# Side-chain preferences of a minibinder against a DUF2293 protein

The target is a DUF2293 domain-containing protein from Hyphomicrobiales.

Target sequence: MTGGTKRQKEMRKALRALLPRVPMRDAEAILSVALAGHLRHLPPTIALWQATTSHIRHELTEYDALLEEGYDRDSARFFILEPMNETLREWGCNREVAETSDEFSS

Starting minibinder sequence: MSEAEGRRVFEEAKRRGREEEREMSEEEREELIRVIRENRDRFLELAIDYLRSLGLPPTRRDVTALALALMTIYVREKVRRARR

Predicted structure:
Amino acid sequence: MTGGTKRQKEMRKALRALLPRVPMRDAEAILSVALAGHLRHLPPTIALWQATTSHIRHELTEYDALLEEGYDRDSARFFILEPMNETLREWGCNREVAETSDEFSS
Amino acid sequence: MSEAEGRRVFEEAKRRGREEEREMSEEEREELIRVIRENRDRFLELAIDYLRSLGLPPTRRDVTALALALMTIYVREKVRRARR
Repeated sequence: MTGGTKRQKEMRKALRALLPRVPMRDAEAILSVALAGHLRHLPPTIALWQATTSHIRHELTEYDALLEEGYDRDSARFFILEPMNETLREWGCNREVAETSDEFSS
Repeated sequence: MSEAEGRRVFEEAKRRGREEEREMSEEEREELIRVIRENRDRFLELAIDYLRSLGLPPTRRDVTALALALMTIYVREKVRRARR
């Protein structure tokens, strides 16, 4: 990725500021998603937040399992909201996912 | 109770929960959100106890799915009683 070295350094720095206690494995996965081509034109902090919430929802909660069981997306979203925010707090994040945020609904 | 019998009872409880969720009114969905916010941990504990009573391991996946089913059933019954 031409210019990706600067963006990668910026994204990694932003990740450490947002998630100071994130485990290395999760940090690497989040960084990979945040640098994906479809997020390339977003500011690093916006791309990072979308990557962070997506990673937690799909990899660290039972969200996908609830959908597989046939639950409505809204019910699954609300059910896993507090676990997501607990994870964010454990990772040292000062930001949380809100009940009305469209960011966690996809 | 055998593990096979416990599994059938568990799967039936999950199916009932999903059926009740699909039939929820907007009022009932708002109540479900409140119950999740205020009682999630209580229902997770109930789900653990229920799976154990069926002779089943309380895996994270099964506990989570059952807790939401129990919450849904509870909300539907609570709203029905309030309308009587």

All structures and binding effects described here are computed, and would have to be confirmed by experiment.

## 1. I36N + A69L

The first step, I36N + A69L, is predicted to be harmful. In the starting binder, I36 on helix 2 lies against target F78 and F79, while the backbone of A69 on helix 3 hydrogen-bonds to target Y71. The variant cannot be placed reliably on the target. A polar asparagine may suit the aromatic patch poorly, but the larger leucine could also be responsible. The starting design is retained.

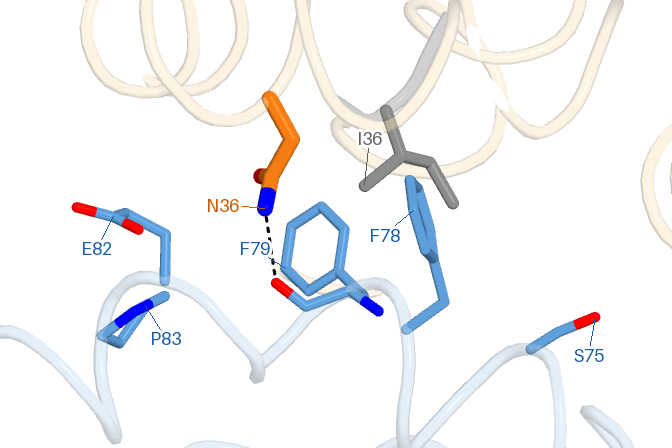
Binder I36N near target F78 and F79, with the old side chain gray, the new one orange and target residues blue. Here and below, any dashes link polar atoms that lie close in one sampled model; the discussion ignores those that don't recur across predictions.

## 2. E21H + R60S

With E21H + R60S, the modelled interface improves. On helix 1, histidine keeps the glutamate's contact with target Y71 and hydrogen-bonds to D72, giving up a bond to S75. On helix 3, serine replaces the arginine's salt bridge to target E62 with a hydrogen bond. Binder L44 also reaches target F79, although binder R18 and R61 lose some interactions. Removing a carboxylate beside the acidic D72 plausibly helps, but neither mutation is tested alone. Both are carried forward.

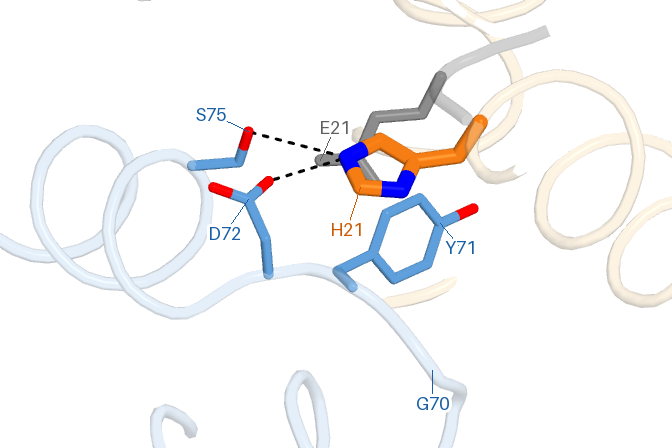
Binder E21H beside target Y71, D72 and S75.

## 3. H21S + R40F

H21S + R40F is strongly disfavored by the calculation and is discarded. In the best design so far, binder H21 engages target Y71 and D72, while R40 on helix 2 rests on target F79 and P83 and hydrogen-bonds to the F79 backbone. No dependable bound structure emerges for the variant. Serine lacks the ring and phenylalanine cannot donate that hydrogen bond, so either loss could matter.

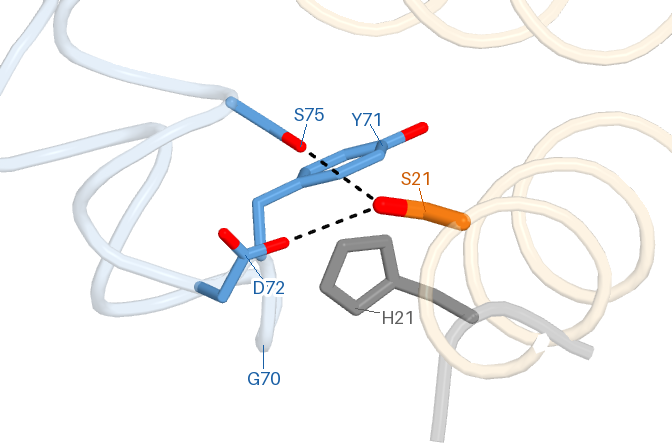
Binder H21S with target Y71, D72 and S75.

## 4. A65L

A65L is expected to enhance affinity greatly. The binder's alanine on helix 3 touches only target E69, whereas leucine also reaches L66. A larger aliphatic side chain probably buries more nonpolar surface against this target helix, outweighing the lost salt bridge between binder K14 and target E69. The gain belongs to this single mutation, which joins the best design so far.

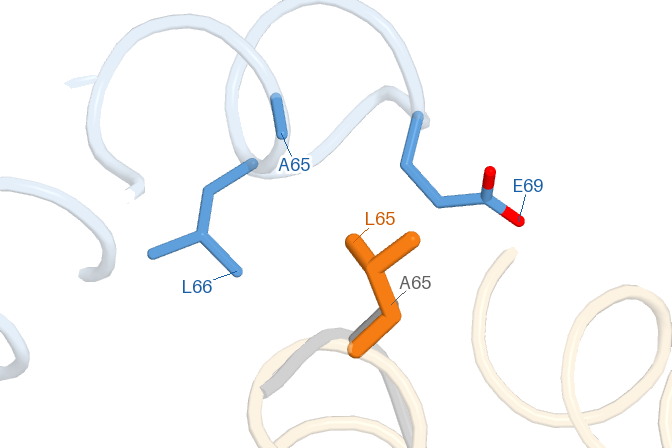
Binder A65L facing target A65, L66 and E69.

## 5. H21T + R61Y

The modelled interface deteriorates with H21T + R61Y, and neither mutation is kept. Threonine still touches target Y71 but loses the histidine's packing and hydrogen bonds with D72. On helix 3, tyrosine lies against target E62 and A65 without the salt bridge that the arginine makes to E62. Both mutations remove polar interactions with acidic residues, which may explain the decline.

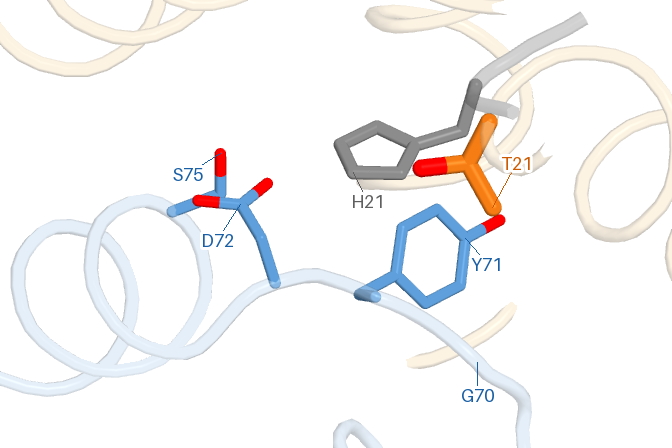
Binder H21T next to target Y71 and D72.

## 6. K14T + L68K

K14T + L68K is predicted to be very harmful and is dropped. Beforehand, binder K14 on helix 1 touches target E69, and L68 on helix 3 sits among target L66, Y71 and F79. The variant's binding mode is too uncertain to describe. Placing a charged lysine in that hydrophobic cluster is the likelier cause, although the threonine may contribute.

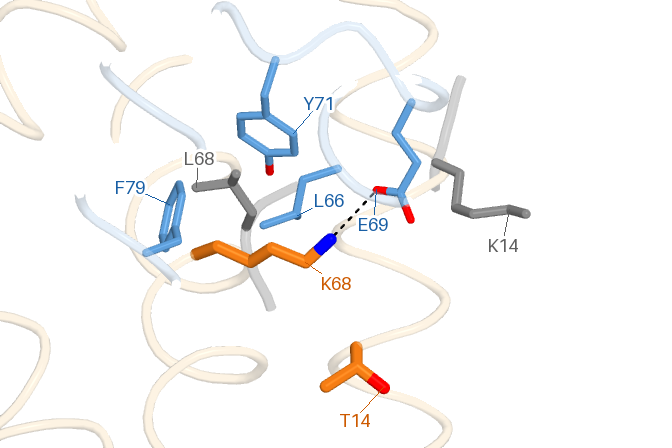
Binder K14T + L68K with target L66, E69, Y71 and F79.

## 7. R29N + L32Q

R29N + L32Q, both on helix 2, is predicted to be harmless but brings no gain. Asparagine loses the arginine's salt bridge to target D72, and glutamine, like leucine, only grazes target S75. Binder A67 and M71 also slip away from target F79. The two mutated positions appear peripheral, and the best design so far is unchanged.

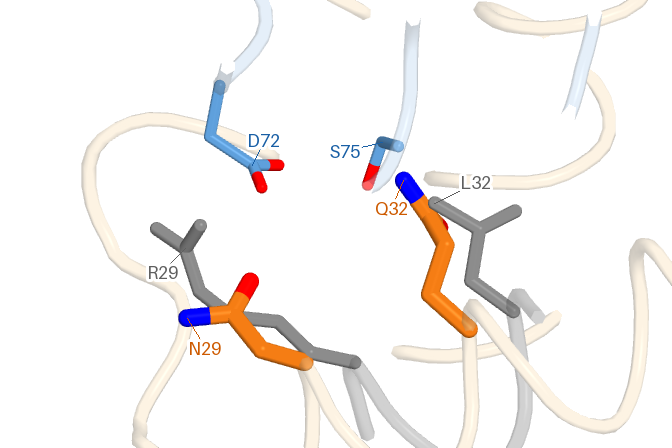
Binder R29N + L32Q near target D72 and S75.

## 8. H21Y + A69W

H21Y + A69W is expected to hurt considerably. Tyrosine preserves the hydrogen bonds to target D72 and lies against G70 and Y71, while tryptophan, despite its size, makes as little contact with Y71 as alanine does. Elsewhere, binder L65 loses target L66 and binder K14 loses target E69. The added bulk may disturb the neighboring packing, and the pair is rejected.

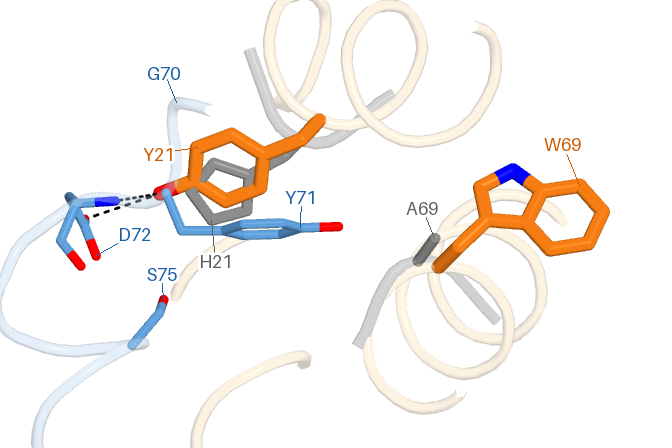
Binder H21Y + A69W around target G70, Y71 and D72.

## 9. D41E + L68M

D41E + L68M is favored by the calculation. On helix 2, the binder's aspartate lies close to the like-charged target E82, whereas glutamate has no persistent target contact. Methionine retains the leucine's packing against target L66, Y71 and F79 and extends to S75. Reduced repulsion, a better fit by the flexible methionine, or both could account for the gain. Both mutations enter the best design so far.

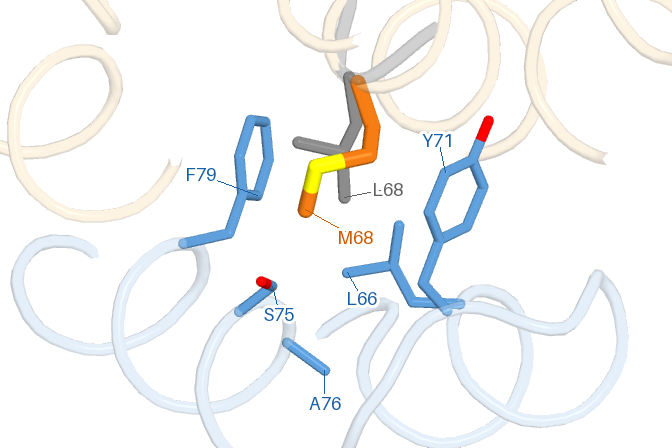
Binder L68M among target L66, Y71, S75 and F79.

## 10. H21L + T64D

H21L + T64D is expected to reduce affinity and is not adopted. Leucine contacts target G70 and Y71 but cannot hydrogen-bond to D72. On helix 3, the binder's threonine touches target E62, L66 and F79; aspartate loses L66 and brings a negative charge next to E62. That charge is a plausible liability, though this step cannot separate it from the loss of the histidine.

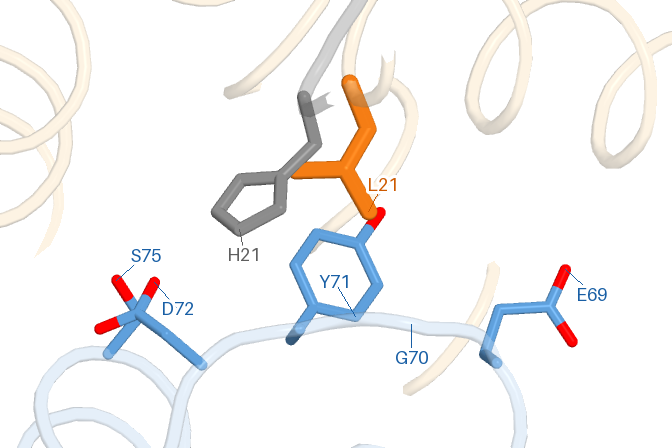
Binder H21L beside target G70, Y71 and D72.

## 11. H21Y

On its own, H21Y is predicted to be harmful. Tyrosine maintains contact with target Y71 and the hydrogen bonds to D72, and adds a bond to S75, so its own contacts do not readily explain the result. Binder I36 and L44, however, lose contact with target S75 and F79, respectively, suggesting that the longer side chain shifts helix 2. Histidine stays.

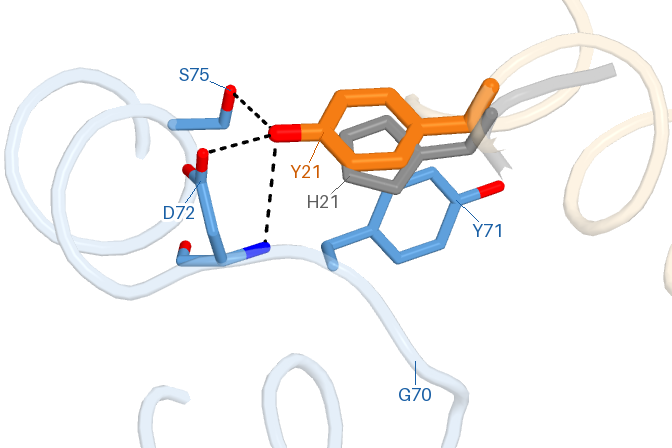
Binder H21Y with target Y71, D72 and S75.

## 12. K14R + H21F

K14R + H21F leaves predicted affinity essentially unchanged. Arginine adds a salt bridge to target E69, which the lysine merely touches. Phenylalanine covers the target loop at G70, Y71 and D72 but forfeits the histidine's hydrogen bonds. From this step alone, the mutations could be individually neutral or could offset each other. Neither is carried forward.

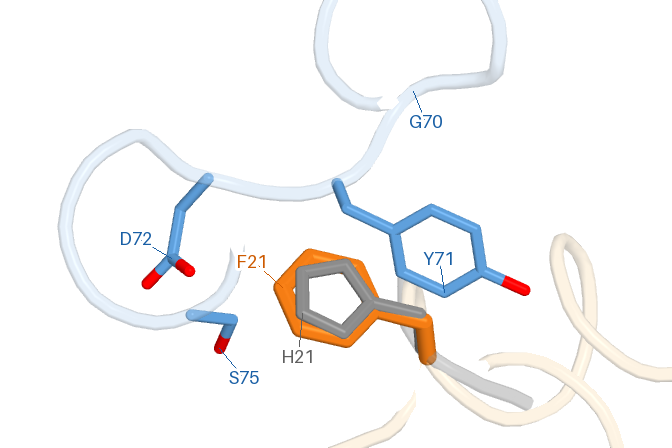
Binder H21F against target G70, Y71 and D72.

## 13. H21F

H21F alone is predicted to be harmless, with no advantage that would displace histidine. The phenyl ring rests on target Y71 and D72 without hydrogen bonds, and binder R29 gains a salt bridge to D72. A compact aromatic ring therefore seems more important here than hydrogen bonding, with tyrosine's extra hydroxyl perhaps harder to accommodate. The comparison also suggests that K14R adds little.

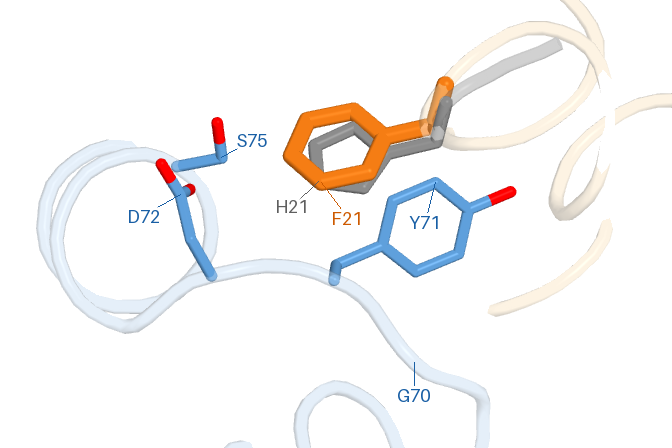
Binder H21F near target Y71, D72 and S75.

## 14. T64F + M68W

With T64F + M68W, the modelled interface deteriorates sharply. Phenylalanine keeps the threonine's contacts with target E62 and L66 but loses F79. Tryptophan leaves target L66, Y71 and S75, lying instead on F79 and P83 and hydrogen-bonding to the F79 backbone. Binder R40 and L44 also lose their packing against target F79. Together the rings appear too large for the center of the interface, and both are rejected.

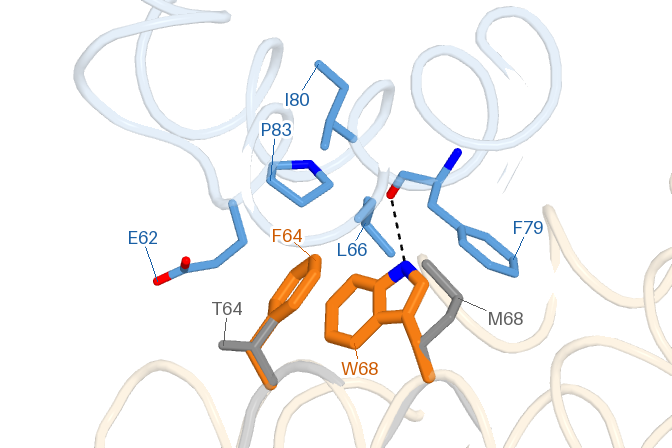
Binder T64F + M68W near target E62, L66, F79 and P83, with the old binder superimposed on the new pose.

## 15. H21Y + R61E

H21Y + R61E is disfavored by the calculation and is set aside. Tyrosine again adds a hydrogen bond to target S75. Glutamate still touches target A65, but it loses the arginine's salt bridge, here to E68, and sits near the like-charged E62. Charge reversal probably suits this acidic helix poorly, although H21Y is unfavorable by itself and could account for the outcome.

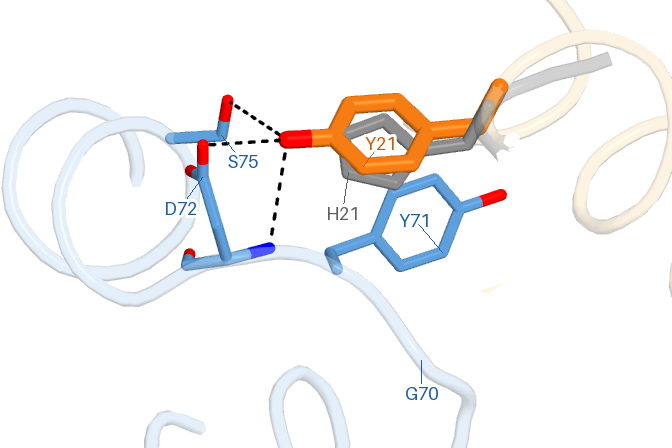
Binder H21Y alongside target Y71, D72 and S75.

## 16. L65H

L65H is expected to reduce affinity substantially. The binder's leucine spans target A65, L66 and E69; histidine loses L66 while forming a hydrogen bond to the backbone of target A65. Nearby, binder S60 loses its bond to target E62, and binder R61 no longer touches target A65. A polar ring is apparently a poor substitute for aliphatic packing here, so leucine remains.

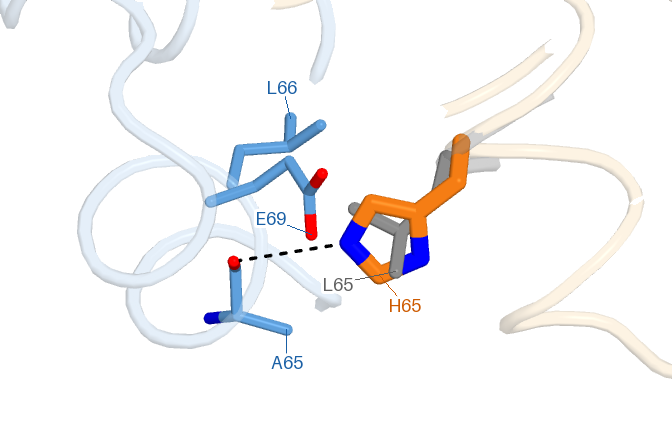
Binder L65H facing target A65, L66 and E69.

## 17. L65I

The calculation neither favors nor disfavors L65I, and leucine is kept. Isoleucine retains contact with target E69 but not with A65 or L66. Touching L66 thus cannot be the whole reason for leucine's advantage over alanine and histidine. Taken together, the variants suggest a need for a sizeable aliphatic side chain, a preference that the contacts explain only partly.

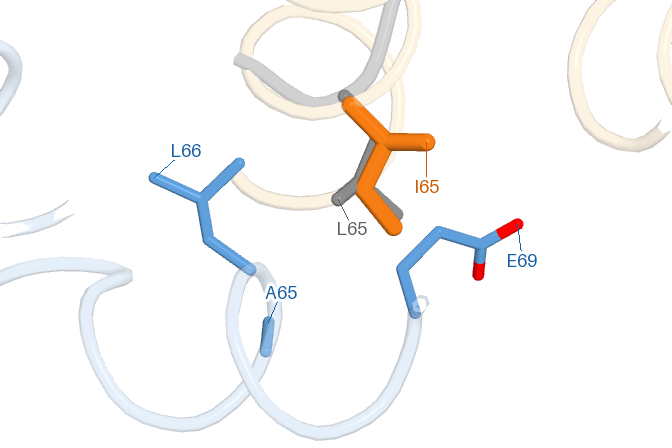
Binder L65I with target A65, L66 and E69.

## 18. R18W + R40D

R18W + R40D is expected to hurt severely and is discarded. On helix 1, tryptophan trades the arginine's salt bridge with target E69 for a hydrogen bond to that residue's backbone and contact with G70. At binder position 40, aspartate still touches target F79 but loses P83 and the hydrogen bond to the F79 backbone. The pair also makes the binder more negative against an acidic surface, which probably adds to the cost.

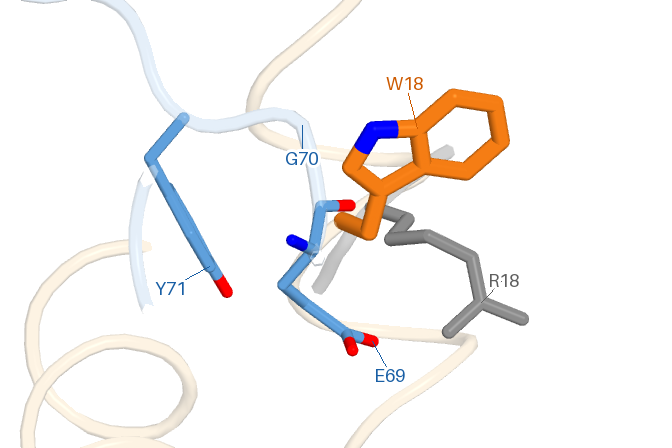
Binder R18W beside target E69, G70 and Y71.

## 19. I36V

I36V is predicted to be harmless, though no better, and is not adopted. The shorter valine loses the isoleucine's contact with target S75 but still lies against F78 and F79. Covering these aromatic rings with a branched hydrophobic side chain appears sufficient at this position.

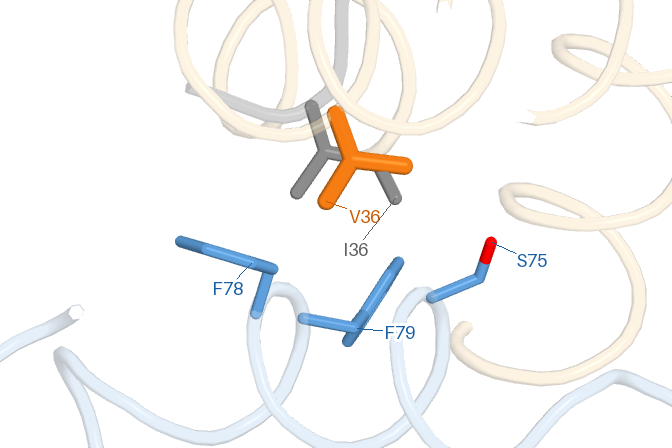
Binder I36V near target S75, F78 and F79.

## What the predictions favor

The best design overall is that of step 9, carrying E21H + D41E + R60S + A65L + L68M. It is predicted to bind far better than the starting design, and its interface is modelled with confidence.

Final sequence: MSEAEGRRVFEEAKRRGREEHREMSEEEREELIRVIRENRERFLELAIDYLRSLGLPPTSRDVTLLAMALMTIYVREKVRRARR

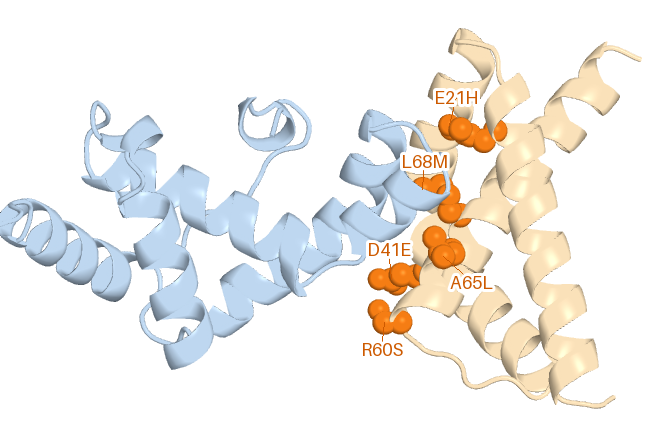
The final complex, with the target pale blue, the binder pale orange and side chains that differ from the start as orange spheres.

The predictions favor a binder that covers target L66, Y71, F78 and F79 with medium-sized nonpolar side chains. The clearest preference is for leucine or isoleucine at binder position 65, over alanine or histidine. Methionine at 68 and threonine at 64 accompany it on helix 3, while isoleucine or valine serves at 36 on helix 2. At binder position 21, histidine or phenylalanine suits the target loop better than tyrosine.

Around this core the target is acidic. The favored binder keeps arginine at 18, 37 and 61 for salt bridges, arginine at 40 to reach the target F79 backbone, and serine at 60 to hydrogen-bond to target E62, although none of these is tested in isolation. Paired mutations argue, less directly, against acidic residues at binder positions 40, 61 and 64, lysine at 68, and large rings at 64, 68 and 69. An extra hydrogen bond is not expected to help when it comes at the expense of the central hydrophobic packing.